A phenylalanine, set among helical isoleucines and bordered by charged side chains, marks this site on the acetolactate synthase small subunit of Buchnera aphidicola subsp. Baizongia pistaciae.

Target sequence: MKHRILSILLENESGALSRVVGLFSQRGYNIESITVAPTEDLSISKITIQTFGDKKVIEQIGKQLHKLIDVLKVTEIEDEEHFKREIMLIKINNTYDQYRKVQDITNAFRGYIISATSNISIIQLSGTNKNLDTYIEIMKKLTNIIEISRSGIISIYKN

Starting minibinder: SKEMPYLLRRIVKALLELVARGANDDLKKYAMAFPDAQMDGDEEEMRRVVDYLEKKYGIKFKEN

Structure prediction before any mutation:
């Protein structure tokens, strides 16, 4: 049992996304995150679903998804074959005592401040799930986190 | 797995120590050195970097 990611190419038809999500809910499959956006062909969207299960269950989910009329392709995402990324916006209380440390860690994670007042900073960051999780744990120790908004994972083949 | 939370706590402590010391070159180099190893269950690269940083900076991680 481990975290797994499925990439699904889907025709943009009314009800298509609902049928994909409905298959997960009807079978009791976990959805930890889901992202959906059009591909370069606006008639086709890409769904990225993060779930939890063993290999056999994930293979069965893939076979079931392929039976849906709107589904063009289902791929399990593996690190050797794909890059994976996520974007996050994080709002923090910004105090003078920690300002330099917050700046240094944000820069090291290739993030930047998109908005700041005397009390509040909003930071944009992108990276892997691990990059974002690590950044969050560091920020919990440096400051008070007011709000986190994460996009979910997107992926692309390395080749 | 209970091992992954402990590795995460170790890397967090190491990076906080780098921030406290102003070790910005190492901070930039290692802050994002861990691709999706946690999701694949591959802990080896994470351990190598954490071990290196703990040794270089004399960091003592205490797990209760």
């Amino acid at each position: 049992m481990k975290h797994r990611i499925l990439s699904i190419l889907l025709e943009n038809e009314s009800g298509a996304l609902s049928r994909v999500v409905g298959l997960f809910s009807q079978r009791g499959y976990n959805i930890e995150s889901i992202t959906v956006a059009p591909t370069e062909d606006l008639s086709i969207s890409k769904i990225t679903i993060q779930t939890f299960g063993d290999k056999k269950v994930i293979e069965q989910i893939g076979k079931q998804l392929h039976k849906l009329i709107d589904v063009l392709k289902v791929t399990e995402i593996e690190d050797e074959e794909h890059f994976k990324r996520e974007i996050m916006l994080i709002k923090i209380n910004n105090t003078y005592d920690q300002y330099r440390k917050v700046q240094d860690i944000t820069n090291a994670f290739r993030g930047y401040i998109i908005s700041a007042t005397s009390n509040i900073s909003i930071i944009q960051l992108s990276g892997t799930n691990k990059n974002l999780d690590t950044y969050i744990e560091i920020m919990k120790k440096l400051t008070n986190i007011i709000e986190i908004s994460r996009s979910g994972i997107i992926s692309i083949y390395k080749n | 797995s209970k091992e992954m939370p402990y590795l995460l706590r170790r890397i967090v402590k190491a990076l906080l120590e780098l921030v406290a010391r102003g070790a910005n070159d190492d901070l930039k180099k290692y802050a994002m050195a861990f691709p999706d190893a946690q999701m694949d269950g591959d802990e080896e690269e994470m351990r190598r970097v954490v071990d290196y940083l703990e040794k270089k900076y004399g960091i003592k991680f205490k797990e209760n």

Every structure and every effect on binding described here is computed, not measured. The binder has 64 residues, so all higher residue numbers belong to the target. Each round mutates the parent, the best design so far.

What does M32P+D40A do in the binder's second helix?

Prediction: The design comes out about level, and the parent stays. Met32 lies against the target's Phe109, Arg110 and Asn131, whereas proline meets Ala108 in a shifted pose. Ala40 removes a negative charge near the target's Asp79, so a gain and a loss may cancel.

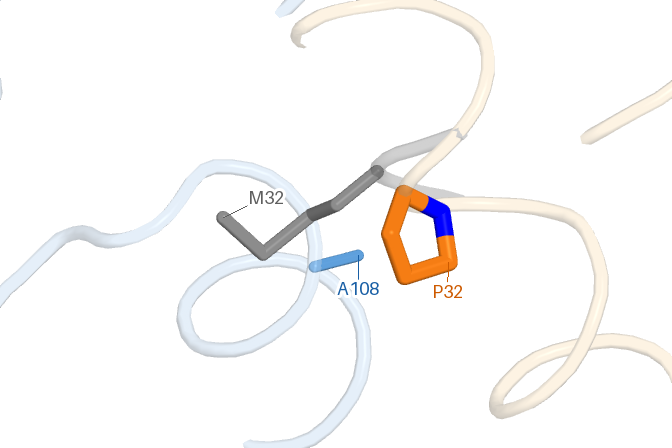
M32P beside Ala108, with the old side chain gray, the new one orange and target residues blue. Only one of the repeated predictions is pictured each time, with dashes for its possible hydrogen bonds; the text follows the consensus of the predictions, so the two can differ.

How does A37Y+M46V fare, spanning the second and third helices?

Prediction: It falls far behind. Both original residues only graze the target's Lys130, and the variant cannot be placed reliably. Tyrosine may be too bulky, but neither mutation is tested alone.

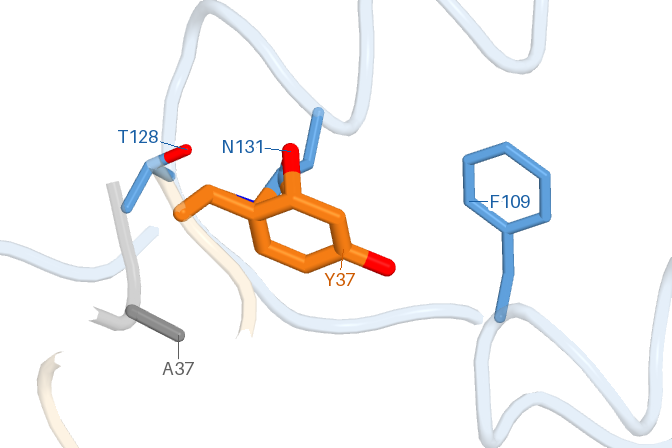
A37Y with the target's Phe109, Thr128 and Asn131.

What about M32P by itself?

Prediction: It is expected to hurt. No dependable binding arrangement emerges. This parent may rely on methionine's contacts around the target's Phe109, or accommodate proline poorly in the helix.

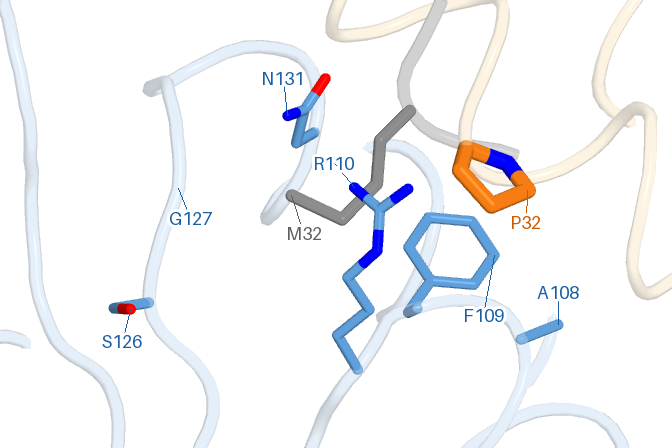
M32P near the target's Ala108, Phe109, Arg110 and Asn131.

What follows from I11Y in the first helix?

Prediction: The modelled interface improves, making this the parent. Ile11 scarcely reaches the target's Thr134, while the larger tyrosine rests against it. The binder also shifts, bringing Pro35 onto Thr134, Met39 onto Thr128 and Asp36 into a hydrogen bond with Asn131, so the benefit may be partly indirect.

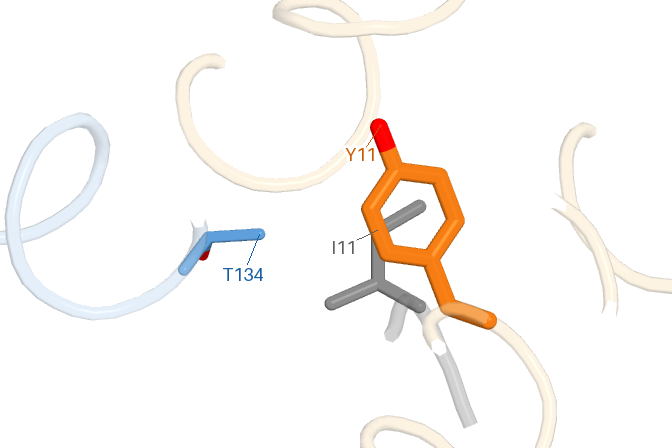
I11Y beside the target's Thr134.

How does P5D+L8H+M39E compare?

Prediction: It comes out ahead, and all three mutations carry forward. In the first helix, His8 hydrogen bonds to the target's Thr134, which leucine only brushes, and position 5 has no lasting contact either way. In the second, Glu39 trades methionine's contacts with Thr128 and Lys130 for packing against Phe83 and a salt bridge to Arg85. Either polar pairing could contribute.

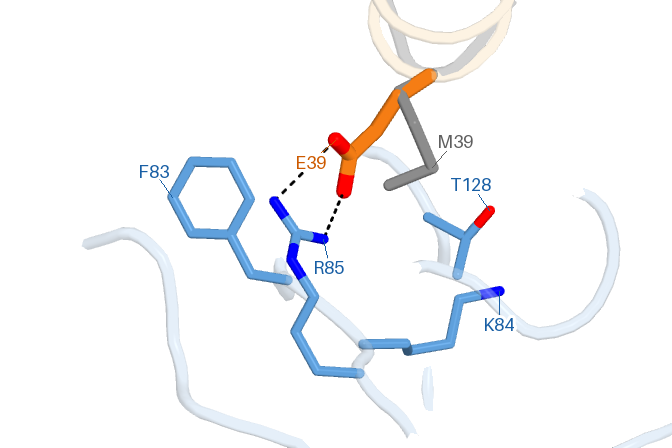
M39E with the target's Phe83, Lys84, Arg85 and Thr128.

What does M32P do in this parent?

Prediction: The variant is expected to be a weaker binder. Methionine's packing against the target's Phe109, Arg110 and Asn131 gives way to glancing contact with Ala108 and Asn131. The shorter proline apparently leaves useful surface uncovered.

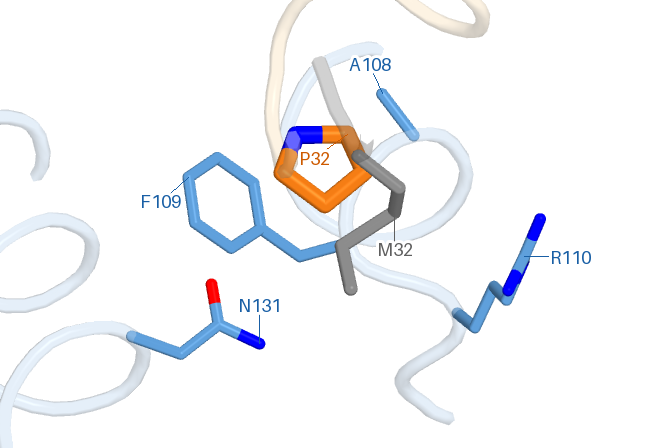
M32P among the target's Ala108, Phe109, Arg110 and Asn131.

Where does V19E+Q38W+E39F land?

Prediction: It lands far behind, with no trustworthy placement. In the parent, Val19 contacts the target's Lys101, Ile105 and Leu142, Gln38 meets Lys130, and Glu39 pairs with Arg85. Charge on a greasy patch, tryptophan's bulk and the missing salt bridge are all plausible causes.

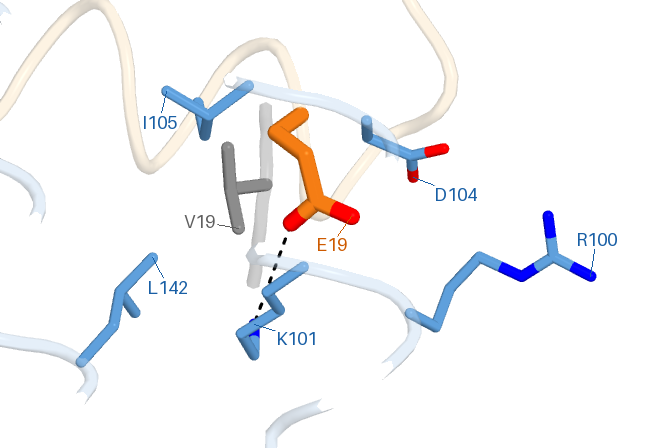
V19E with the target's Lys101, Asp104, Ile105 and Leu142.

What happens with N24M+P35M, both in the second helix?

Prediction: The computed effect is positive, and both are kept. Asn24 barely reaches the target's Asp104, whereas Met24 lies across Lys101, Asp104 and Ile105. Met35 retains proline's contact with Asn131 and adds Phe109. Long, flexible side chains probably cover more hydrophobic surface, though their shares cannot be separated.

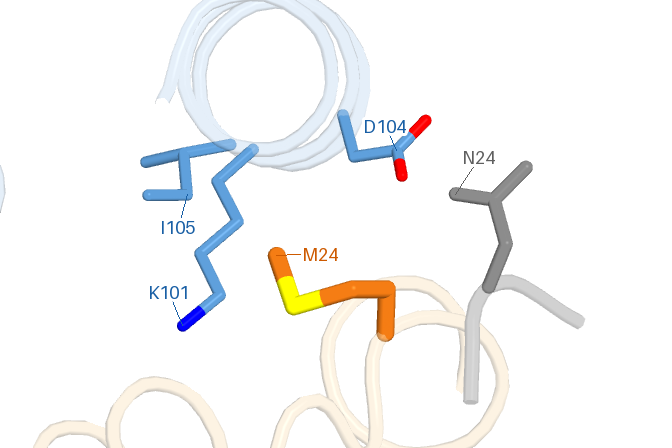
N24M with the target's Lys101, Asp104 and Ile105.

How does the first helix take V12K?

Prediction: The modelled interface deteriorates. Lysine keeps valine's contact with the target's Thr134 and adds a salt bridge to Glu137. However, the binder's Leu16 leaves Lys141, and Val19 loses Ile105 and its backbone hydrogen bond to Lys101. These losses may outweigh the charge pair.

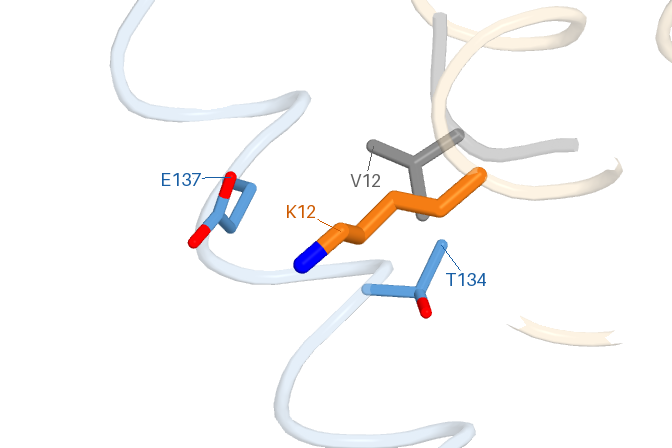
V12K beside the target's Thr134 and Glu137.

What about A20P, late in that helix?

Prediction: Little changes, and the parent stays. Alanine skims the target's Lys101, while proline settles against Lys141. The binder's Val19 gains Leu142 but loses Ile105 and its hydrogen bond, suggesting an even trade.

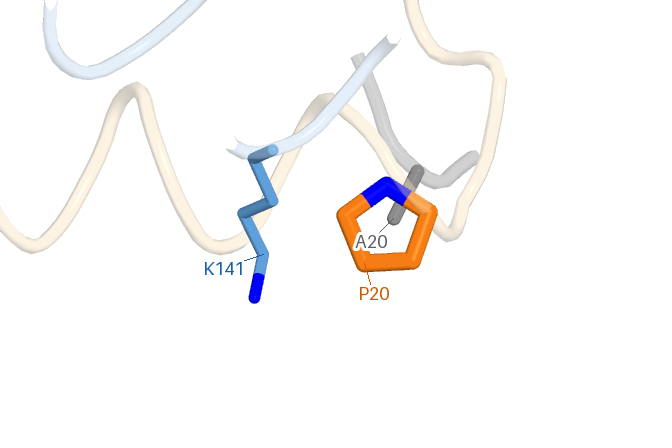
A20P beside the target's Lys141.

What is the effect of H8Q+M35V?

Prediction: The pair is expected to hurt greatly. Gln8 hydrogen bonds to the target's Thr134 in place of histidine's packing against Lys130. Val35 still meets Asn131 but no longer reaches Phe109. That lost reach is a reasonable suspect, although it is not isolated.

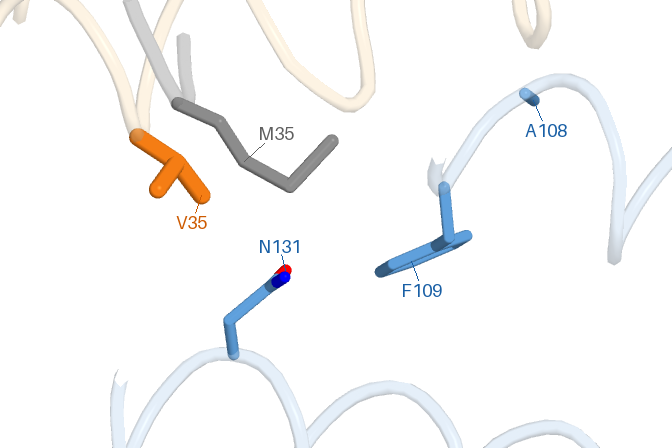
M35V with the target's Ala108, Phe109 and Asn131.

How does M24D fare?

Prediction: It is expected to be a much weaker binder. Aspartate gives up methionine's contacts with the target's Lys101 and Ile105 and sits against the likewise negative Asp104. Repulsion probably compounds the lost packing.

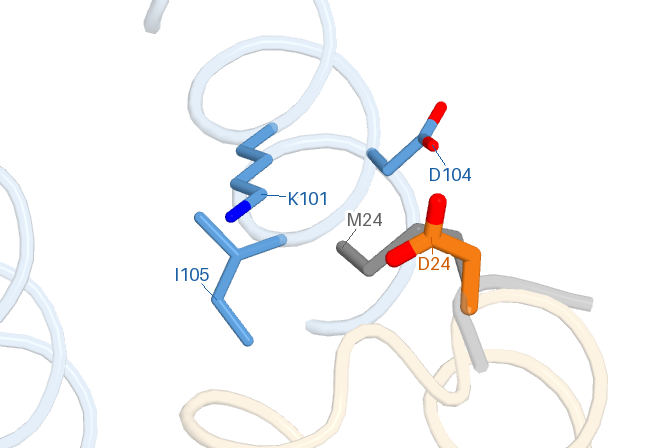
M24D with the target's Lys101, Asp104 and Ile105.

What comes of G22R+E39Y?

Prediction: The computed effect is strongly negative. In the binder's loop, Gly22 hardly touches the target's Lys101, and arginine brings a like charge close to it. Tyr39 hydrogen bonds to Asn131 and the Thr128 backbone, but forfeits the Phe83 contact and the Arg85 salt bridge. Either change in charge could be responsible.

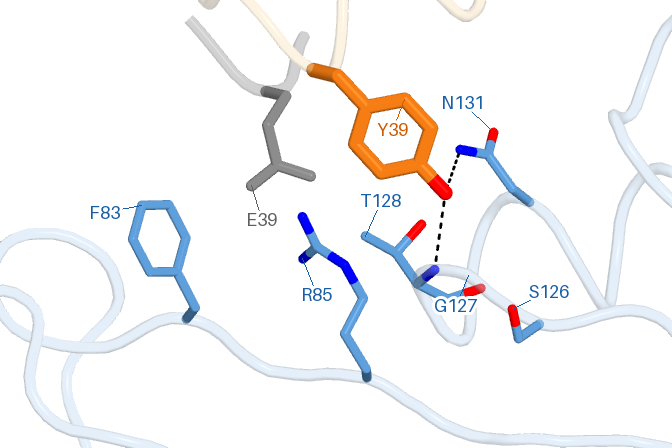
E39Y with the target's Phe83, Arg85, Thr128 and Asn131.

What does H8N change?

Prediction: The result is roughly a tie, so His8 remains. Asparagine leaves the target's Lys130 and only brushes Thr134, while the binder's Gln38 picks up Lys130, perhaps compensating.

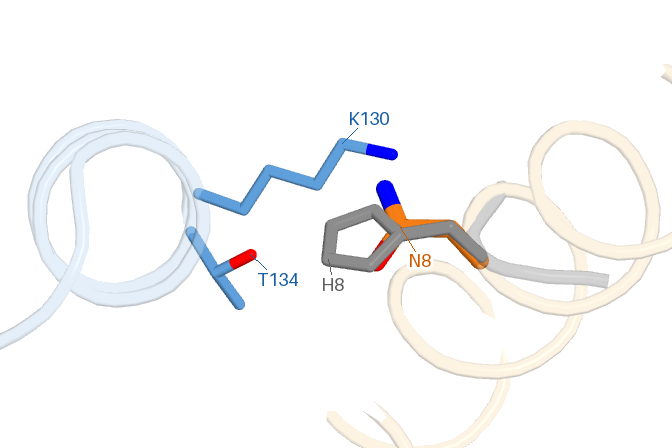
H8N beside the target's Lys130 and Thr134.

How does M32P fare in the current parent?

Prediction: It comes out ahead and is kept. Here Met32 contacts the target's Ala108 and Arg110, and proline retains only Ala108. With Met35 now covering Phe109, Met32 may be dispensable as it was not in earlier parents. The contacts do not explain the actual gain.

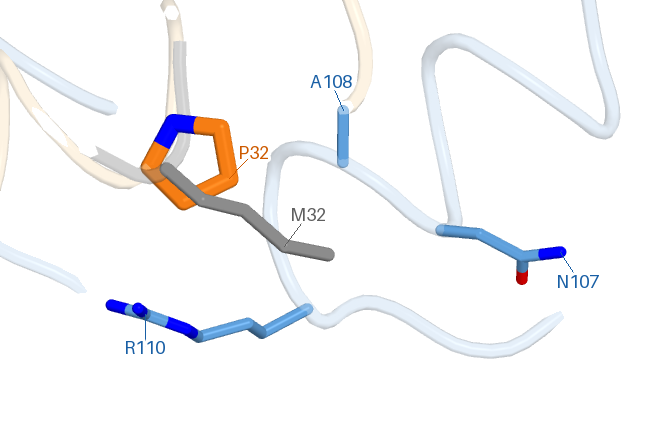
M32P with the target's Asn107, Ala108 and Arg110.

The best design overall carries P5D+L8H+I11Y+N24M+M32P+P35M+M39E. It comes out far ahead of the start in the prediction, with a confidently modelled interface.

Final sequence: SKEMDYLHRRYVKALLELVARGAMDDLKKYAPAFMDAQEDGDEEEMRRVVDYLEKKYGIKFKEN

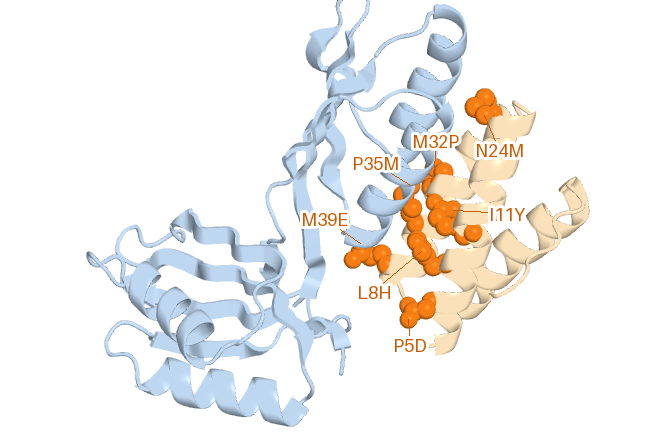
The final complex, with the target pale blue, the binder pale orange and side chains that differ from the start as orange spheres.

The predictions favor a hydrophobic centre, with binder Leu15 and Leu16 on the target's Ile138, Val19 and Leu27 on Ile105, and Leu15 and Met35 on Phe109. Long nonpolar side chains suit binder positions 24 and 35, tyrosine is preferred to isoleucine at 11, and valine to lysine at 12. Around the edge, they favor complementary polar partners: binder Glu39 with Arg85, Lys28 with Asp104, Asp36 with Arg110, Asp5 with Lys130 and the replaceable His8 with Thr134.

They disfavor aspartate at 24 and, on the less certain evidence of combined mutations, charge at 19, arginine at 22, valine at 35 and aromatics at 37 to 39. Proline at 32 is favored only in the parent where Met35 already covers the target's Phe109.